Designing a minibinder for ribosome association toxin RatA

The target is ribosome association toxin RatA from Archangiaceae, possibly a single domain of it.

Target sequence: MLFGLVPSTSSFAGEARYKIDTGARIPASPRQVYEEFTDCTHGREWVDRFVRLNTLTPDAPADQRIYEESFTFMSVRVRTLEVEHGRRWVASIDRCTLPIARQILQEATFEPAAGGGTDFRWRIYYTPSWIVRPFLKGAQRVFEQLFRRSTEQLAAFFHARQRLMRGEGGIPLQ

Starting binder sequence: MDILEALKALTKFVIKLYKEQKKIVNNSKKASKSDKEFDKDIKDLMKGVFKAAKKVKKKLAKQ

A model of the two together, with the target as the first chain:
């Protein structure tokens, strides 16, 4: 992967001047949403412009997992920094195929929602590269759309599954 | 220089992705307005990256 970024620590969330912040109310438990988000088993159904996800460290603990994720227009190498299974996931983007950012940290949170389900939030903290400065707003719009569309599609994925559970006799998920 | 070779590889990669994206759009006449708008934004991003890469290449050639 062609371009190295500055590796992040969780403290970058308090230092970054730029942020993308998306969220949705999702009709599934925090654990269920967390597991789909991190395993990405159905990523072709909810990750916008998804091509593939390859784990580079299949035997590593969850908080040391490194994987590569490809979209139709770029790929990234993701290194997990912190996990609280079913509640929180934090990762550094260490490499990218496009020279768009100097540093990126991602955080996803999966909180129980009032009335059931999950209050899902996905935050991306970043420093743009000097290369994108002449077209920064356009670049920001692409990535805001990518994460917002994917967040909406994740919610839609679980809404569809909820309808199947209700229509097939209402057996609760365990 | 590593950056020049990286920019050449970037150009090939983006051209390949653009051709694949165009094939998908041409095979689906039911692409939503939202998908078309997002694809335009992605294309504009790629154009911006290409222009930046050309400027760096041009400066290196003038050394």
């Amino acid at each position: 992967m062609l371009f190295g970024l500055v590796p992040s620590t969780s403290s970058f969330a308090g230092e970054a001047r730029y942020k993308i912040d998306t969220g949705a109310r999702i009709p599934a438990s925090p654990r269920q949403v967390y597991e789909e988000f991190t395993d990405c088993t159905h990523g072709r159904e909810w990750v916008d412009r998804f091509v593939r996800l390859n784990t580079l460290t299949p035997d590593a603990p969850a908080d040391q997992r490194i994987y590569e994720e490809s979209f139709t227009f770029m790929s990234v190498r993701v290194r997990t920094l912190e996990v609280e299974h079913g509640r929180r996931w934090v990762a550094s983007i260490d490499r990218c195929t496009l020279p768009i950012a100097r540093q990126i940290l991602q955080e996803a949170t999966f909180e129980p929602a009032a009335g059931g389900g999950t209050d899902f939030r996905w935050r991306i903290y970043y420093t743009p590269s000097w290369i994108v400065r002449p077209f920064l707003k356009g670049a920001q719009r692409v990535f805001e759309q990518l994460f917002r569309r994917s967040t909406e599609q994740l919610a839609a994925f679980f809404h569809a599954r909820q309808r199947l559970m209700r229509g097939e006799g209402g057996i609760p998920l365990q | 220089m590593d950056i020049l070779e990286a920019l050449k590889a970037l150009t090939k990669f983006v051209i390949k992705l653009y051709k694949e994206q165009k094939k998908i759009v041409n095979n689906s006449k039911k692409a939503s307005k939202s998908d078309k708008e997002f694809d335009k934004d992605i294309k504009d991003l790629m154009k911006g990256v290409f222009k930046a890469a050309k400027k760096v290449k041009k400066k290196l050639a003038k050394q």

All structures and binding outcomes here are computed predictions, and none has been measured.

With the starting binder as the baseline, what does A9→V + L10→I + F38→Q + I42→Y do?

Result: Predicted affinity is far lower. In the baseline, binder F38 lies against target R49, V142, Q145, L146 and R149, while binder L10 meets target P99 and binder I42 meets target F73. Losing the F38 ring may be costly, but the variant has no reliable pose to check this against.

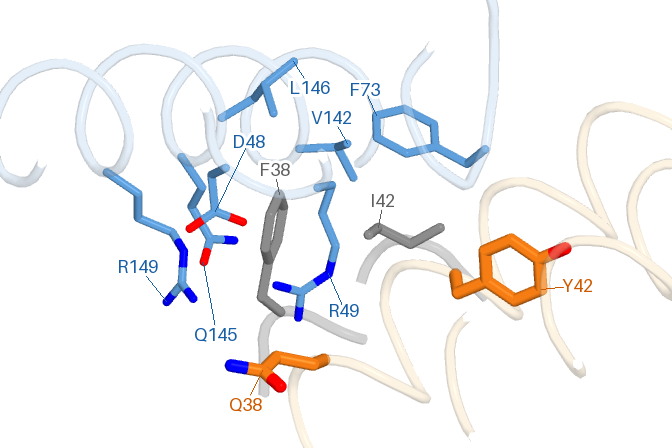
F38→Q + I42→Y on the baseline pose near target R49, F73 and L146, with old side chains gray, new ones orange and target residues blue. In every panel, a dashed line is a polar contact in that particular model; the discussion ignores those that don't recur across predictions.

How does the binder fare with Q21→E + N27→S + D35→N + K57→L?

Result: The modelled interaction gets weaker. Binder D35 forms salt bridges with target R49 and R149, whereas neutral N35 keeps only a hydrogen bond to R149. The other swapped positions make no lasting contact in the variant, so the lost charge is the likeliest cause.

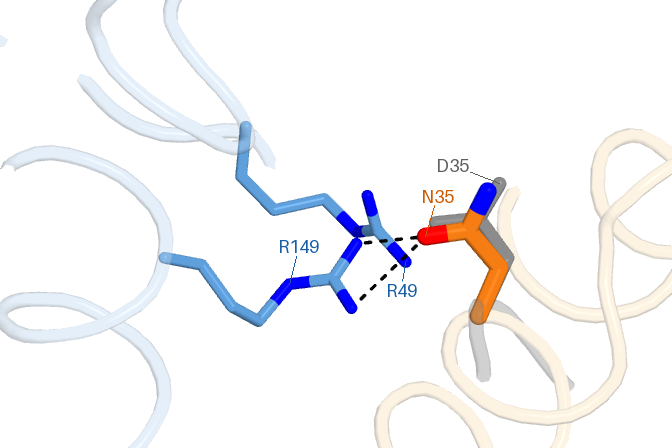
D35→N beside target R49 and R149.

What comes of A6→G + D41→S + I42→F + V49→A?

Result: This round is predicted to destabilize the complex severely, leaving its placement uncertain. Serine cannot reproduce binder D41's salt bridge with target R141, and alanine offers less surface than binder V49 presents to target P99 and F135. Either could contribute.

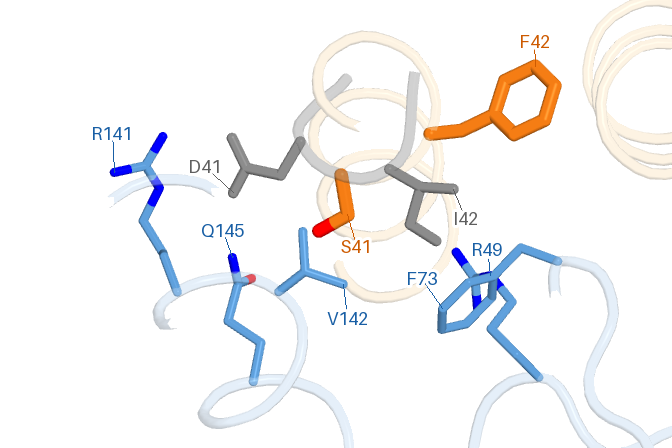
D41→S + I42→F on the baseline pose, near target F73, R141 and Q145.

Where does F13→M + L17→P + F38→Y + D39→G lead?

Result: Predicted binding weakens sharply, and no dependable pose emerges. Proline at binder 17 replaces a leucine resting on target F73 and probably disrupts the first helix. Glycine at 39 gives up a salt bridge with target R49, so the effect of tyrosine at 38 cannot be read separately.

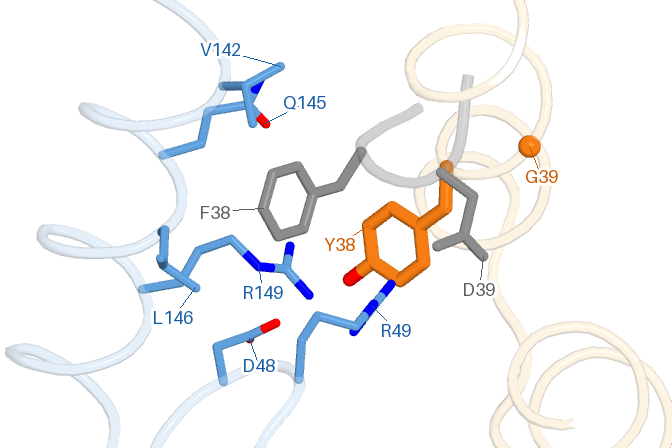
F38→Y + D39→G on the baseline pose, near target R49, L146 and R149.

What happens with A6→N + V14→F + F38→S + L45→M?

Result: The modelled interaction gets much weaker. Binder L45 normally sits among target F135, A139, V142 and F143, a hydrophobic patch near the surface that binder F38 covers. Changing both, one to a small polar serine, may undermine the second helix's grip, though the new contacts are unresolved.

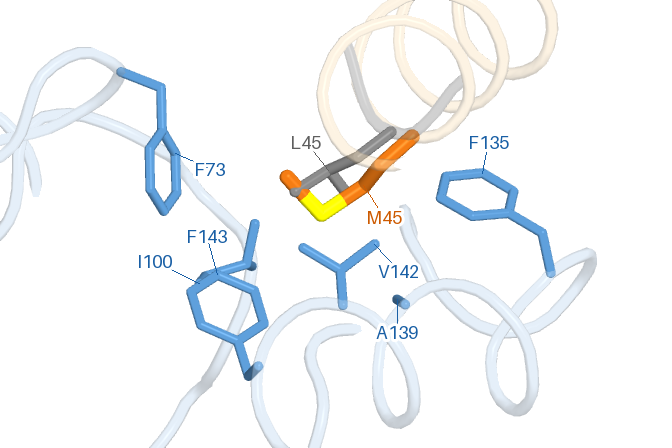
L45→M among target F135, A139, V142 and F143.

How does L10→M + F13→Q + L45→F + G48→K compare?

Result: Predicted affinity is about the same. Binder F45 keeps the leucine's partners and adds target F73, binder M10 extends to target F3 and L98, and binder Q13 still meets target T97. Binder K48 rests on target F135, but the salt bridge from binder D41 to target R141 disappears. Gains and losses may cancel, and the baseline stays.

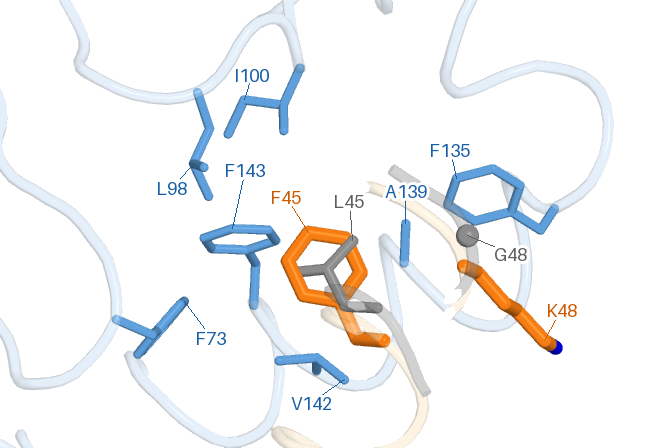
L45→F + G48→K near target F73, F135 and F143.

What is the effect of S34→A + L45→Q?

Result: The pair is predicted to weaken binding greatly, with no trustworthy pose. Alanine cannot make binder S34's hydrogen bond to target R149. Glutamine at 45 would bring a polar amide into the hydrophobic patch, plausibly the larger penalty.

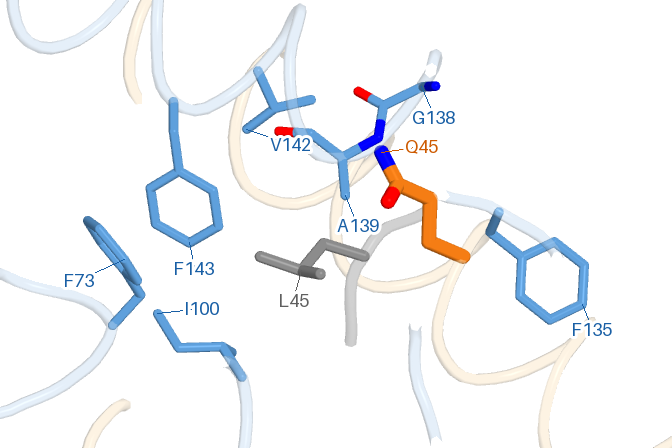
L45→Q facing target F135, A139, V142 and F143.

What about F38→G + D39→E + D41→E + I42→V?

Result: The complex is predicted to be far less stable, and its geometry is unsettled. Both acidic binder positions keep their charge, but glycine removes the whole side chain covering target V142 and L146. Glycine also favors helices poorly, making it the leading suspect.

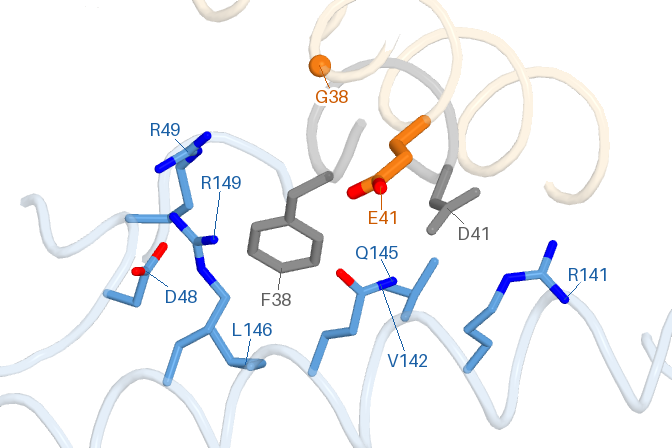
F38→G + D41→E on the baseline pose, near target R141, V142 and L146.

How does the complex respond to F38→R + D41→Q?

Result: Predicted affinity falls steeply. Arginine at binder 38 would sit near target R49 and R149, while glutamine at 41 removes the charge paired with target R141. Repulsion is a reasonable inference, although no reliable pose supports it.

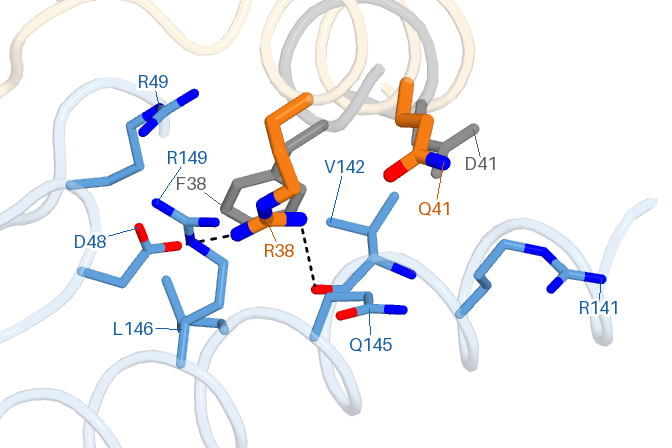
F38→R + D41→Q near target R49, R141 and R149.

What follows from D41→G + L45→R?

Result: These swaps are predicted to destabilize the complex heavily, and the binder finds no clear placement. Glycine forfeits binder D41's polar links to target R141 and Q145. Arginine at 45 would probably have to bury a charge among hydrophobic target side chains.

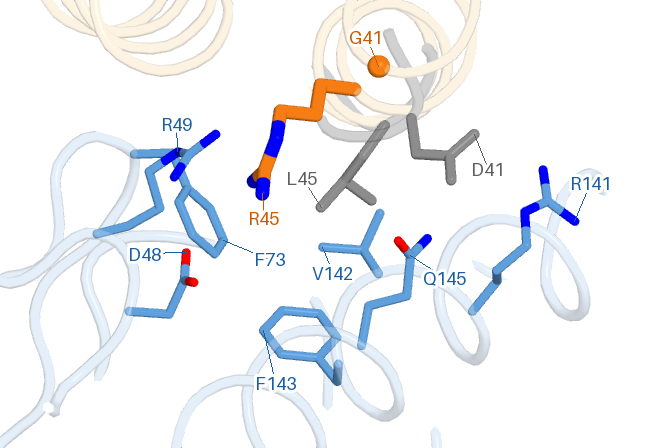
L45→R + D41→G on the baseline pose, near target R141, V142 and F143.

What does L10→M + L45→I change?

Result: The modelled interaction becomes far weaker, with no convincing pose. Methionine at binder 10 was tolerated in another combination, which casts suspicion on I45. Isoleucine branches close to the backbone and may fit poorly against target F135 and V142, suggesting that shape matters alongside hydrophobicity.

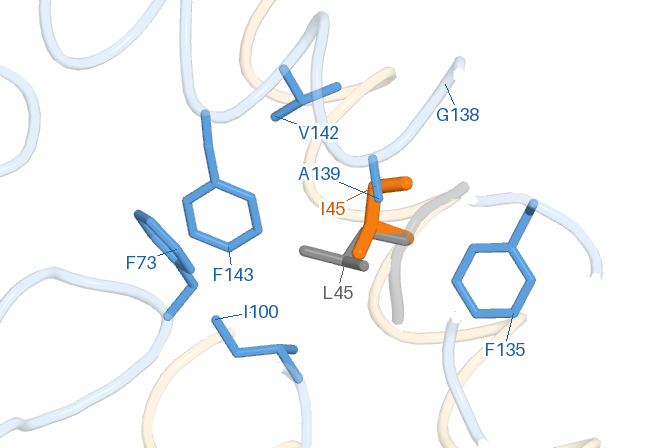
L45→I among target F135, A139, V142 and F143.

How does L17→H + G48→S turn out?

Result: Predicted binding is essentially unchanged. Binder H17 trades the leucine's contact with target F73 for a hydrogen bond to the backbone of target T72, and binder S48 settles against target F135. These positions seem to accept polar groups, but neither swap is kept.

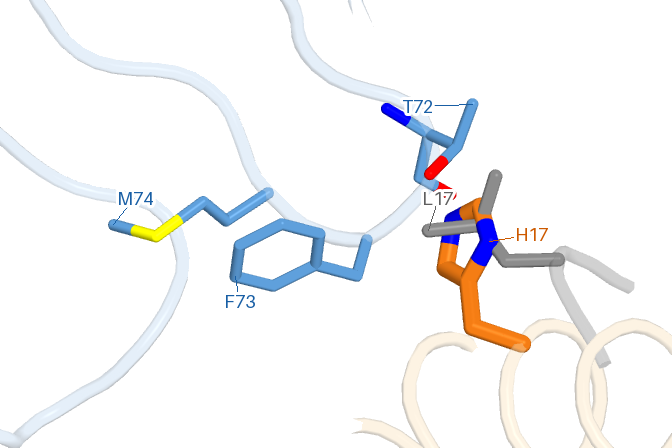
L17→H beside target T72, F73 and M74.

What happens with L10→F + D35→E?

Result: Predicted affinity is far higher, and this becomes the baseline. Where binder L10 met only target P99, F10 nestles among L98, P99, I100, I131, V132 and F135, a hydrophobic pocket well suited to a ring. Binder E35 keeps the salt bridge to target R149 but not to R49.

The pose also shifts. Binder F13 moves from target T97 to F73, binder I3 reaches target W130, and binder D39 loses its salt bridge with target R49. Filling the pocket is an appealing explanation, but neither swap is tested alone.

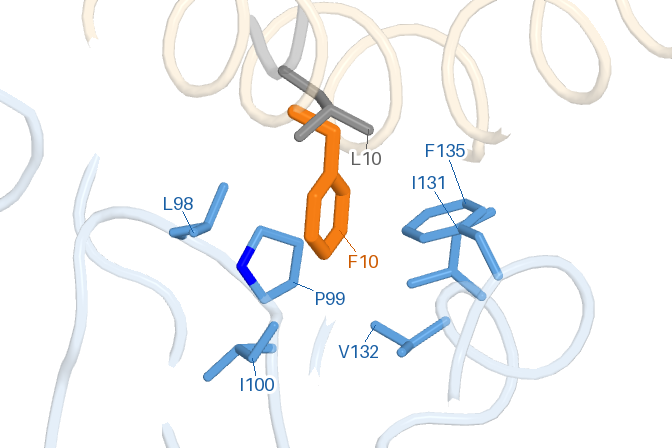
L10→F among target L98, P99, I100, I131, V132 and F135, with the old binder laid onto the new pose.

From this baseline, what does A9→I + Q21→E + D39→L + D41→N do?

Result: The combination is predicted to strengthen binding, and all of it carries forward. Binder I9 lies against target F3, L98 and P99, where alanine only grazed the latter two. Binder E21 replaces a hydrogen bond to target R49 with salt bridges to R49 and R149. The same swap found no partner in the second round, so its value probably depends on the shifted pose.

Binder N41 loses the salt bridge to target R141 but still lies against it and hydrogen-bonds to target Q145. Binder position 39 has no stable contact before or after.

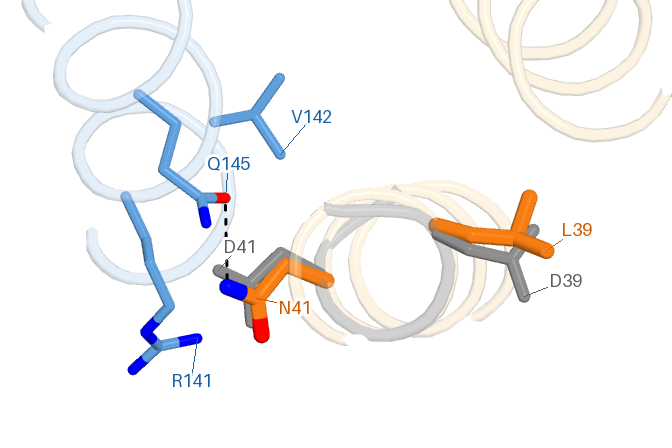
D41→N + D39→L near target R141, V142 and Q145.

What difference does A52→Y + K54→R make?

Result: The modelled interaction holds about level, so the baseline stands. Binder Y52 touches target P134 in place of alanine's contact with F135, apparently an even exchange. Neither lysine nor arginine at binder 54 engages the target consistently.

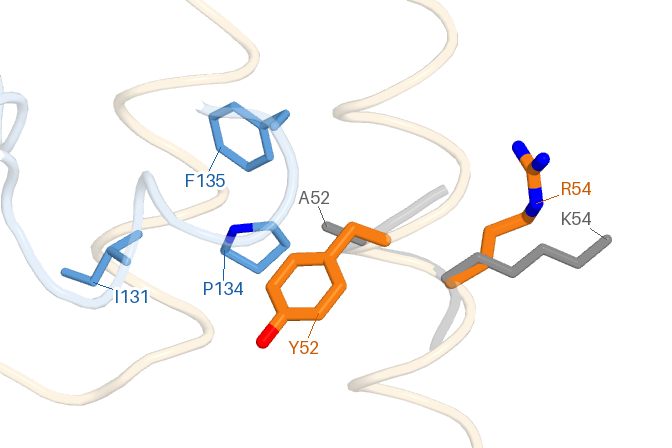
A52→Y + K54→R near target I131, P134 and F135.

How does the binder fare with F10→L + E20→R + E21→Q + F38→L?

Result: Predicted affinity stays roughly where it is, and the swaps are not kept. Binder L38 preserves the ring's contacts with target Q145, L146 and R149. However, binder L10 reaches only target P99 and F135, binder R20 puts like charge near target R49, and binder Q21 trades salt bridges for a hydrogen bond.

New hydrogen bonds from binder K16 to the target T72 backbone and from binder S34 to target R149 may compensate a little. Still, the contacts do not explain the even outcome, which cautions against treating F10 or E21 as indispensable.

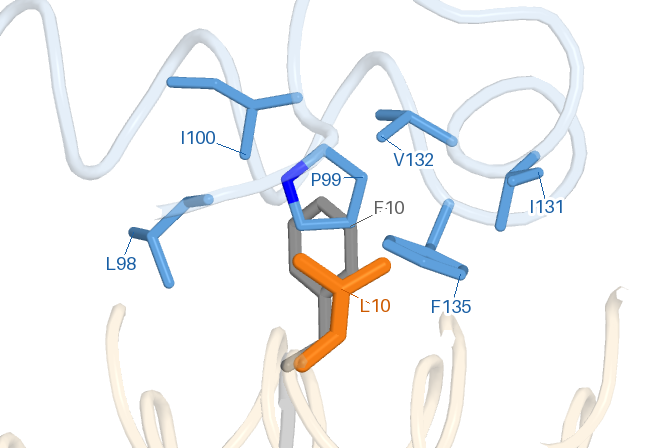
F10→L among target L98, P99, I100, I131, V132 and F135.

The best design overall carries A9→I + L10→F + Q21→E + D35→E + D39→L + D41→N. Its predicted affinity is far higher than the starting binder's, and its interface is modelled with confidence.

Final binder sequence: MDILEALKIFTKFVIKLYKEEKKIVNNSKKASKSEKEFLKNIKDLMKGVFKAAKKVKKKLAKQ

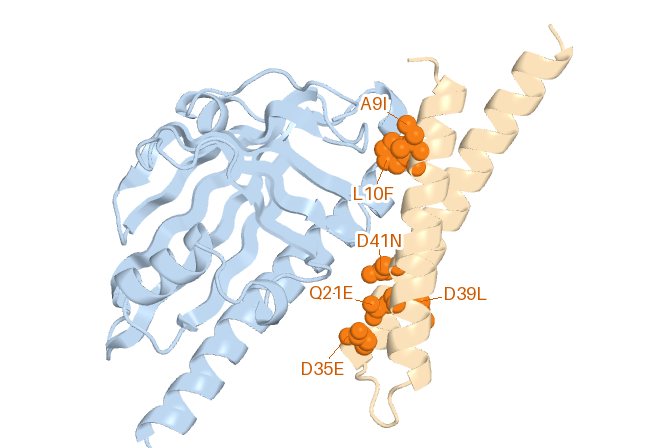
The whole final complex, with the target pale blue, the binder pale orange and side chains that differ from the start as orange spheres.

For this target, the predictions favor hydrophobic faces on both binder helices, bordered by acidic side chains. On the first helix, binder I9 and F10 cover the region around target L98 and P99, with F10 reaching I131, V132 and F135, while binder F13 and L17 meet target F73. Phenylalanine fills the pocket most fully, though leucine is tolerated in one combination.

On the second helix, the predictions favor phenylalanine or leucine at binder 38, against target L146, and at binder 45, against target F135 and V142. Binder E20, E21 and E35 suit the positive patch formed by target R49 and R149. Binder 41 can be aspartate or asparagine, both of which hydrogen-bond to target Q145.

The choices to avoid are small, polar or charged side chains at binder 38, polar or charged ones at 45, and proline or new glycines within the helices. Isoleucine and methionine at 45 also appear only in designs with much weaker predicted binding. Since every round combines swaps, these preferences remain inferences.